A glutamate on a helix of the bacterial addiction module toxin RelE marked the site where a nanobody's N-terminus, CDR1 and CDR3 converged. Beyond it, the target offered further acidic residues, a partly hydrophobic strand and nearby arginines. All structures and binding outcomes described here came from computation, and none was measured.

Target sequence: MNHKADPPRRYRIHPSNRYERDIGKLKKSGANLQKLEWVIDALVAGKVLPDRYKDHELRGILKGIRECHIAPDWLLMYRKDNQKLILLLVRTGSHRDVLGIE

Starting nanobody: QVQLQESGGGLVQAGGSLRLSCTTSGRTAVIRVLSWFRQAPGEEREFVGAIRWSDGSTYYADSVKGRFTISRDNAKNTFYLQMNSLKTEDTAVYYCAAAIVLLARSPDDYQYWGQGTQVTVSS

This is the structural model for those sequences.
Amino acid sequence: MNHKADPPRRYRIHPSNRYERDIGKLKKSGANLQKLEWVIDALVAGKVLPDRYKDHELRGILKGIRECHIAPDWLLMYRKDNQKLILLLVRTGSHRDVLGIE
Amino acid sequence: QVQLQESGGGLVQAGGSLRLSCTTSGRTAVIRVLSWFRQAPGEEREFVGAIRWSDGSTYYADSVKGRFTISRDNAKNTFYLQMNSLKTEDTAVYYCAAAIVLLARSPDDYQYWGQGTQVTVSS
């Protein structure tokens, strides 16, 4: 095995306008953003998230968008474009804030 | 939407000093790192230095260490690049940039960019 010859998979982050607003709300509530940053770093590196994050693809009209649980009432919605190597950050926050908007 | 705007560029003689400013506005809560980059004609953008939003710690490229200093004025939503002992090799367009994660190493890690300000150092 020659893992040193493989190029690292690194995605460029594109935050949506809604994600930017969501972060502002989370900072005002005192959320520990380091938890979110760890997950984003793992996704940028192309790593599979540990099972506790319950990472999964959404169904129906949201097909192609993935969701994972940063904490019990804290979701991250994201999309990966594997051709362009883009990680789109769609939404983050409580189930009500994130899933009540579509 | 985060907006960054540089100012303070110009013509200066070698050995001189110049201070650049970068004003931030919009949804700045997402910002974790603010940085200066520069680009000479025909070259790629080169990292100059950065300031961490949370604690104000700074770090610099080896080529400018000891000559350039980054500082921040939170009341004015502005951060600065003080450039001393300027050399002709410092001639470039200087950009401020902001990243939403701490592990921002290359230009591709930055999500928000200013338009740039020209610095020209004459001999």

Residues are numbered sequentially along each chain, not by an antibody scheme, and the glutamate was target E20. Each variant was made from the working design, the best up to that point, and compared with it.

## Variant 1: R27W+L103K

Binder R27, in CDR1, lay against target E20 and R21 and formed a salt bridge with E20, while L103 in CDR3 only grazed target R10 and D41. R27W+L103K was predicted to be severely damaging. No reliable binding pose emerged. Loss of the salt bridge may have contributed, but the effects of the two mutations could not be separated.

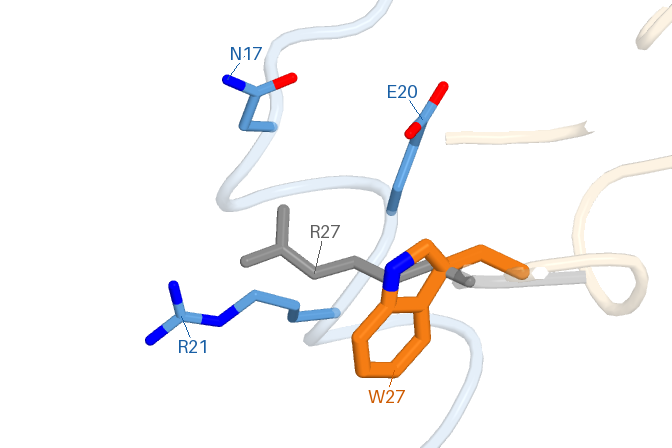
R27W beside target N17, E20 and R21, with the old side chain gray, the new one orange and target residues blue. Only one of the repeated predictions is pictured each time, with dashes for its possible hydrogen bonds; only those that persist from model to model count as bonds in the text.

## Variant 2: A29S+I31Y

In CDR1, the backbone of A29 hydrogen-bonded to target K27, whereas I31 had no consistent partner on the target. With A29S+I31Y, the modelled interface deteriorated sharply, and the nanobody could not be placed with confidence. Either the added hydroxyl or the larger ring might have disturbed the loop.

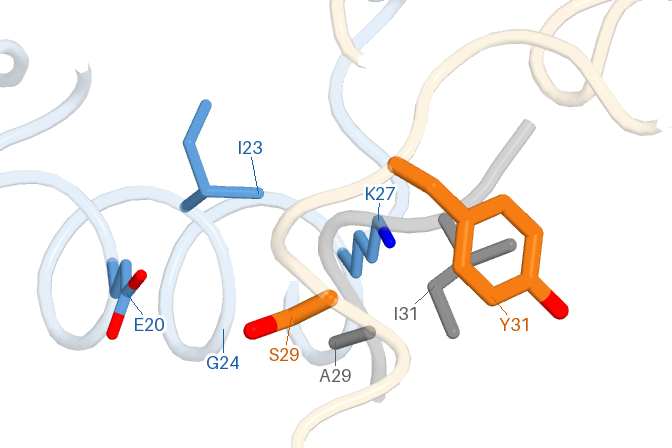
A29S+I31Y with target E20, I23, G24 and K27.

## Variant 3: A29T

A29T changed only the binder alanine whose backbone met target K27. It was predicted to be highly damaging and left no credible pose. Threonine retains the backbone groups needed for that bond, so its branched, polar side chain was the likely difficulty.

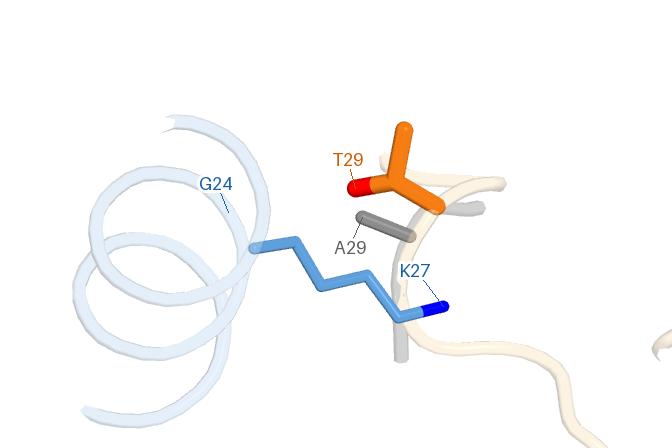
A29T, laid onto the working design's pose, near target G24 and K27.

## Variant 4: V30F+R32L

Binder V30 rested against target E20 and I23, and binder R32 lay along target E37, forming a salt bridge. The modelled interface deteriorated greatly under V30F+R32L, with no dependable pose remaining. Crowding by phenylalanine and removal of a complementary charge were both plausible causes.

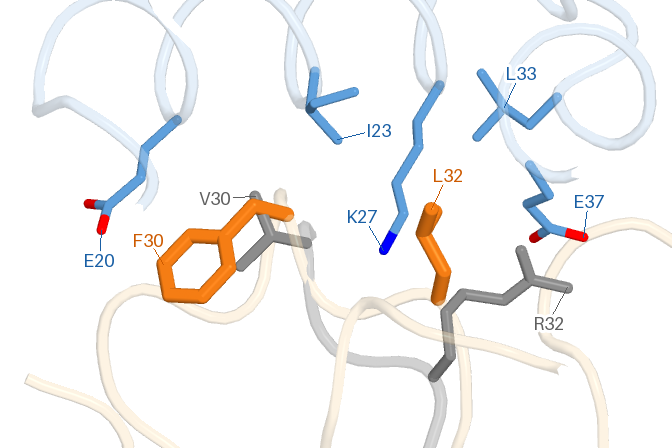
V30F+R32L with target E20, I23, K27, L33 and E37.

## Variant 5: R27L

R27L replaced the binder arginine that contacted target E20 and R21. The prediction was of severe damage, and the binding geometry became uncertain. Leucine removed a positive charge from beside R21 but could not pair with E20, suggesting that the attraction had outweighed the repulsion.

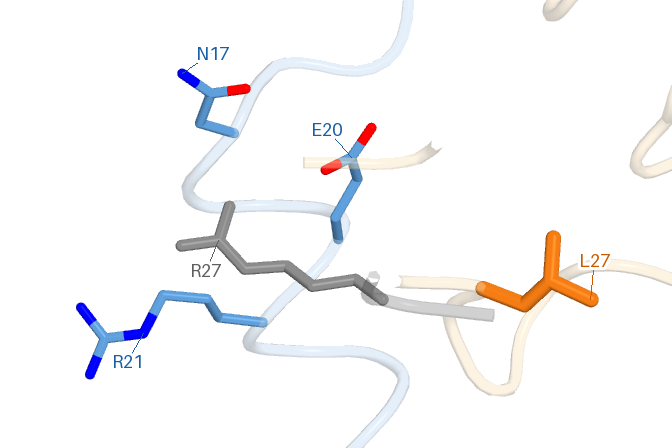
R27L, superimposed on the working design's pose, beside target N17, E20 and R21.

## Variant 6: Y112R

Y112R exchanged a CDR3 tyrosine that hydrogen-bonded to target E20 for arginine. The modelled interface deteriorated steeply, and no trustworthy pose was found. Although arginine complements glutamate in charge, a flexible chain probably could not reproduce the fit of a rigid ring holding its hydroxyl in place.

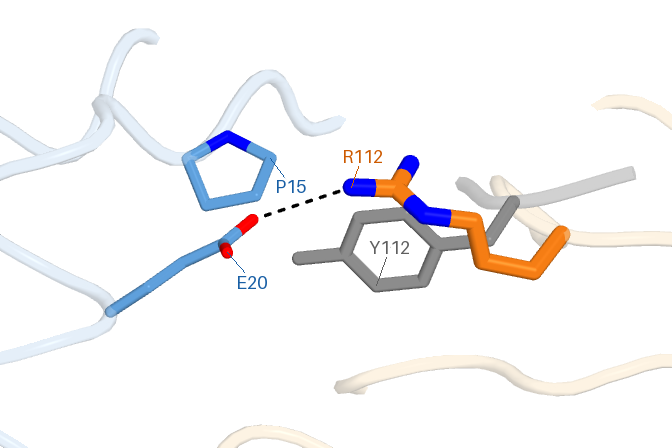
Y112R with target P15 and E20.

## Variant 7: L102A

L102A shortened a CDR3 leucine that only brushed target E37. The mutation was predicted to be advantageous and entered the working design. The backbone of A102 now hydrogen-bonded to target D41, and binder R32 gained a salt bridge to the same aspartate. Removing bulk apparently let polar groups reach this acidic part of the helix.

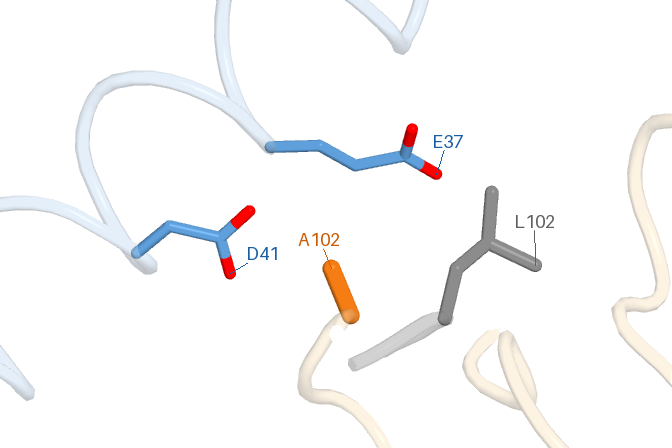
L102A beside target E37 and D41.

## Variant 8: R32F

Binder R32 now formed salt bridges with target E37 and D41, besides lying against E37 and hydrogen-bonding to its backbone. With R32F, the modelled interface deteriorated. Phenylalanine kept only the packing against E37. Binder A102 and L103 gained contact with target E37 and D41, respectively, while binder R105 approached the like-charged target R10. The extra packing seemed a poor exchange for arginine's polar bonds.

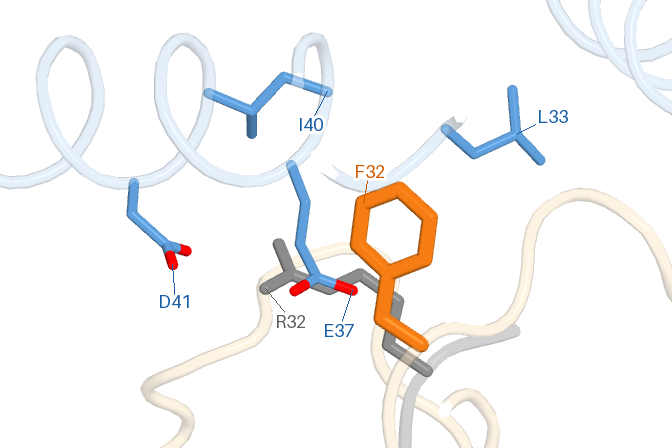
R32F among target L33, E37, I40 and D41.

## Variant 9: A29S+R32F

A29S+R32F altered both binder A29, now resting against target I23, and the arginine bridging target E37 and D41. The pair was predicted to be severely damaging and gave no reliable pose. Since R32F alone had cost less, serine probably added to the harm, consistent with a preference for a small nonpolar residue at position 29.

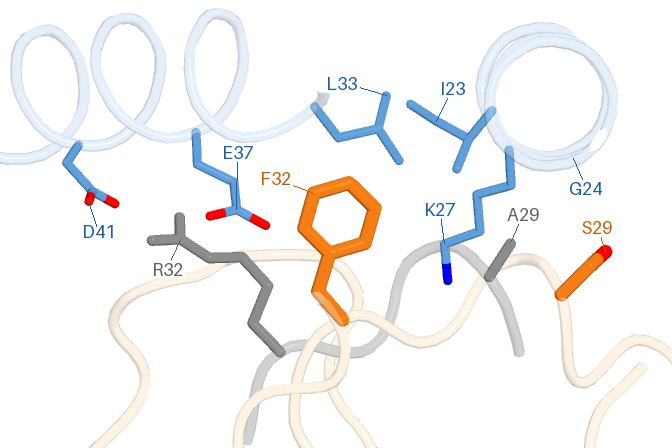
A29S+R32F with target I23, K27, E37 and D41.

## Variant 10: R27K

R27K put a different cation in place of the binder arginine paired with target E20. The modelled interface deteriorated. Lysine still lay against target E20 and R21, close to the latter's positive charge, but the salt bridge was gone. Arginine's longer reach and broad guanidinium group therefore seemed to matter as well as its charge.

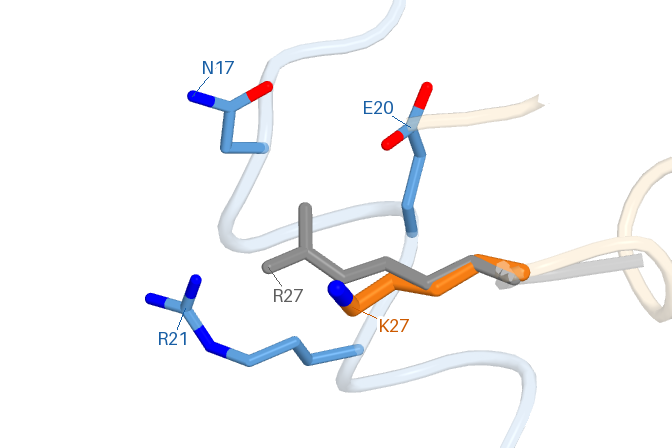
R27K beside target N17, E20 and R21.

## Variant 11: W53L+V101A

W53 in CDR2 made glancing contact with target K27, and V101 in CDR3 sat against target I13. The modelled interface improved with W53L+V101A, and both mutations were carried forward.

L53 had no persistent target contact, and A101 only skimmed target I13, I40, D41 and V44. Binder A102 and L103 settled against target E37 and D41, respectively, although binder R32 lost its bridge to D41. A smaller residue at 101 may have let CDR3 seat more comfortably, but neither mutation was tested alone.

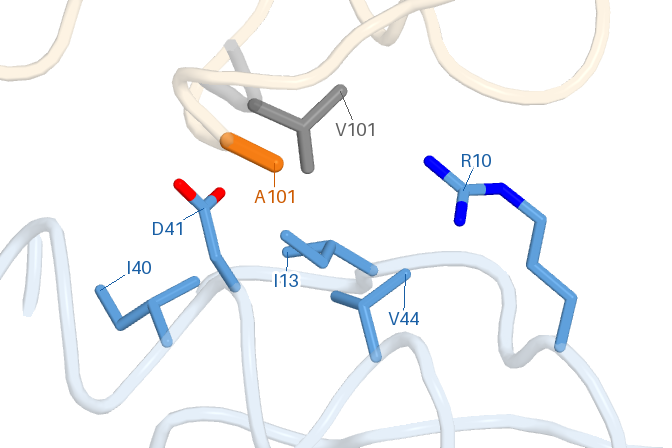
V101A with target R10, I13, I40, D41 and V44.

## Variant 12: A101W+D109E

Binder A101 lightly touched the target patch around I13 and V44, while binder D109 formed a salt bridge with target R10. A101W+D109E was predicted to be highly damaging, and no convincing complex formed. Tryptophan may have been too large for the space, though the longer acid could also have upset the pairing with R10.

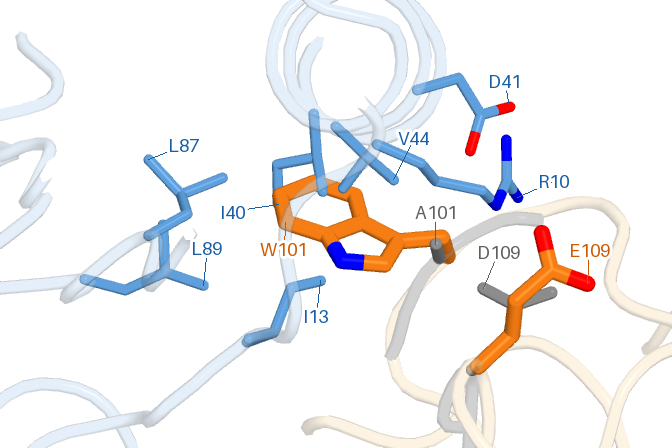
A101W+D109E, laid onto the working design's pose, near target R10, I13, I40, D41 and V44.

## Variant 13: S54K

S54K replaced a CDR2 serine that rested against target Q34. The modelled interface deteriorated greatly. Lysine scarcely met Q34, and binder A29, A102 and L103 lost their packing against target I23, E37 and D41, respectively. Meanwhile, binder R32 regained its bridge to D41, and binder Q111 engaged target P15 and the backbone of I13. The long side chain may have shifted the whole nanobody, but these mixed changes did not clearly explain so large a decline.

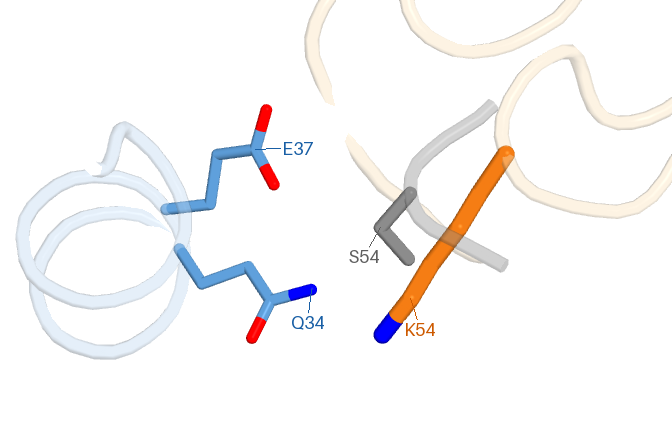
S54K beside target Q34 and E37.

## Variant 14: I100L

I100 in CDR3 lay against I13 and P15 on the target strand. I100L was predicted to be tolerated, leaving the outcome essentially unchanged, and the working design kept isoleucine. Leucine touched the same residues, suggesting that this hydrophobic surface accepted either branching pattern.

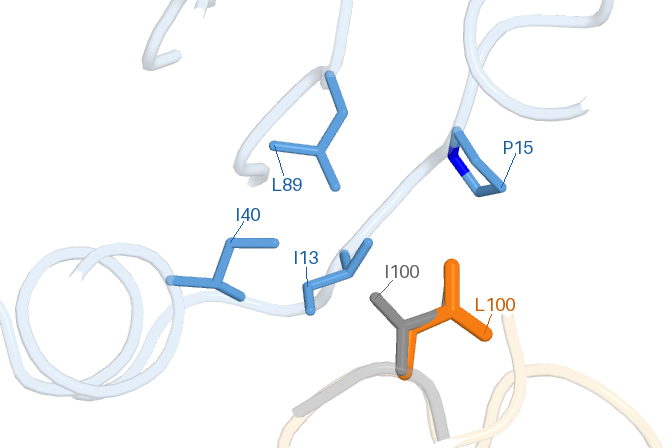
I100L with target I13, P15, I40 and L89.

## Variant 15: S106R+D108L

In CDR3, S106 lacked a regular target partner, whereas D108 lay against target R12 and formed a salt bridge with it. S106R+D108L was predicted to be advantageous, and this variant became the working design.

R106 packed against target R10 despite their like charges, and L108 against R12. Binder R32 recovered its bridge to target D41. In exchange, binder A102 lost its packing with target E37, and binder L103 lost both its packing with D41 and its backbone hydrogen bond to R10. Arginines offer methylene chains and flat faces as well as charge, which may explain the gain, though it could be credited only to the pair.

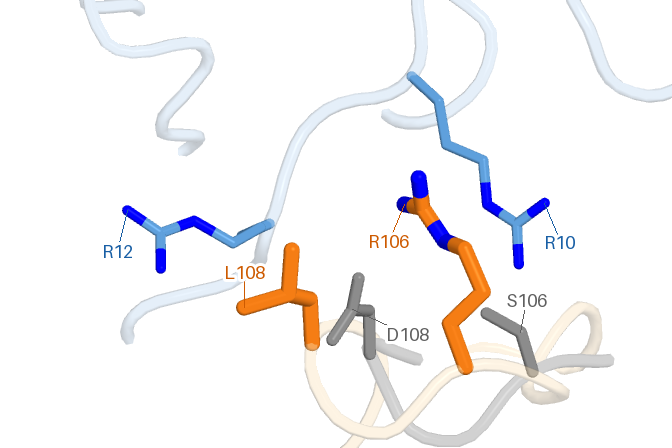
S106R+D108L beside target R10 and R12.

## Variant 16: I100L+A101I

Binder I100 contacted target I13 and P15, and binder A101 just reached target I13, D41 and V44. Under I100L+A101I, the modelled interface deteriorated sharply. L100 kept the same partners and I101 pressed against I13 and V44, but CDR1 lost contacts: A29 with target I23, V30 with target Y19, and the R32 bridge to D41. Because I100L had been tolerated earlier, A101I was the likelier cause, its bulk perhaps levering CDR1 out of position.

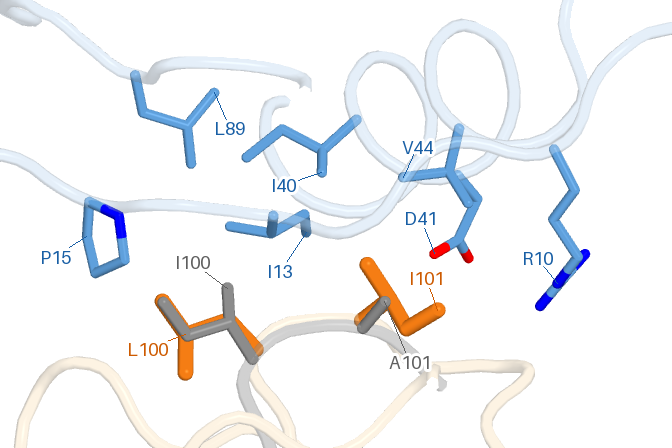
I100L+A101I with target I13, P15, D41 and V44.

## The resulting design

The best design was variant 15, which carried W53L+V101A+L102A+S106R+D108L. Its modelled interface was a confident prediction and had improved greatly over the start.

Final sequence: QVQLQESGGGLVQAGGSLRLSCTTSGRTAVIRVLSWFRQAPGEEREFVGAIRLSDGSTYYADSVKGRFTISRDNAKNTFYLQMNSLKTEDTAVYYCAAAIAALARRPLDYQYWGQGTQVTVSS

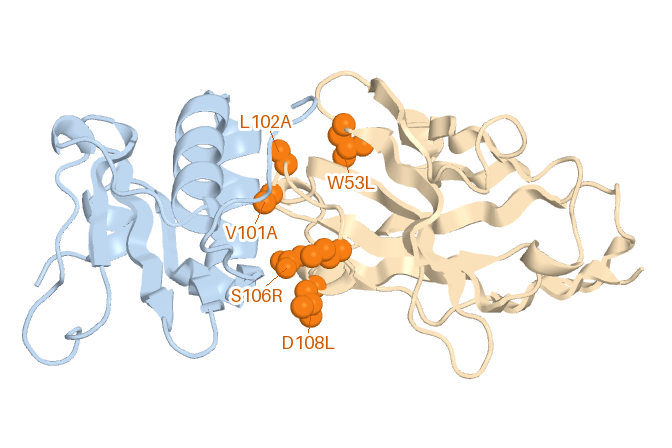
The final complex, with the target pale blue, the binder pale orange and side chains that differ from the start as orange spheres.

Along the target's helices, the predictions favored binder arginines at 27 and 32, facing E20 and the E37/D41 pair, and tyrosine at 112 to hydrogen-bond with E20. Compact nonpolar residues at binder 29 and 30 suited the surface around target I23. On the strand, target I13 and P15 accepted isoleucine or leucine at binder 100, alongside binder Q111. Alanine was preferred at binder 102, whose backbone met D41, and probably at 101. Target R10 and R12 were best served by binder R106 and L108 together, with D109 retaining its salt bridge to R10.

The predictions disfavored replacing binder R27, even with lysine, as well as removing the charge at 32, adding a hydroxyl at 29, and placing lysine at 54 or arginine at 112. Large residues at 101 also appeared best avoided, since added contact there could come at the expense of the fit elsewhere.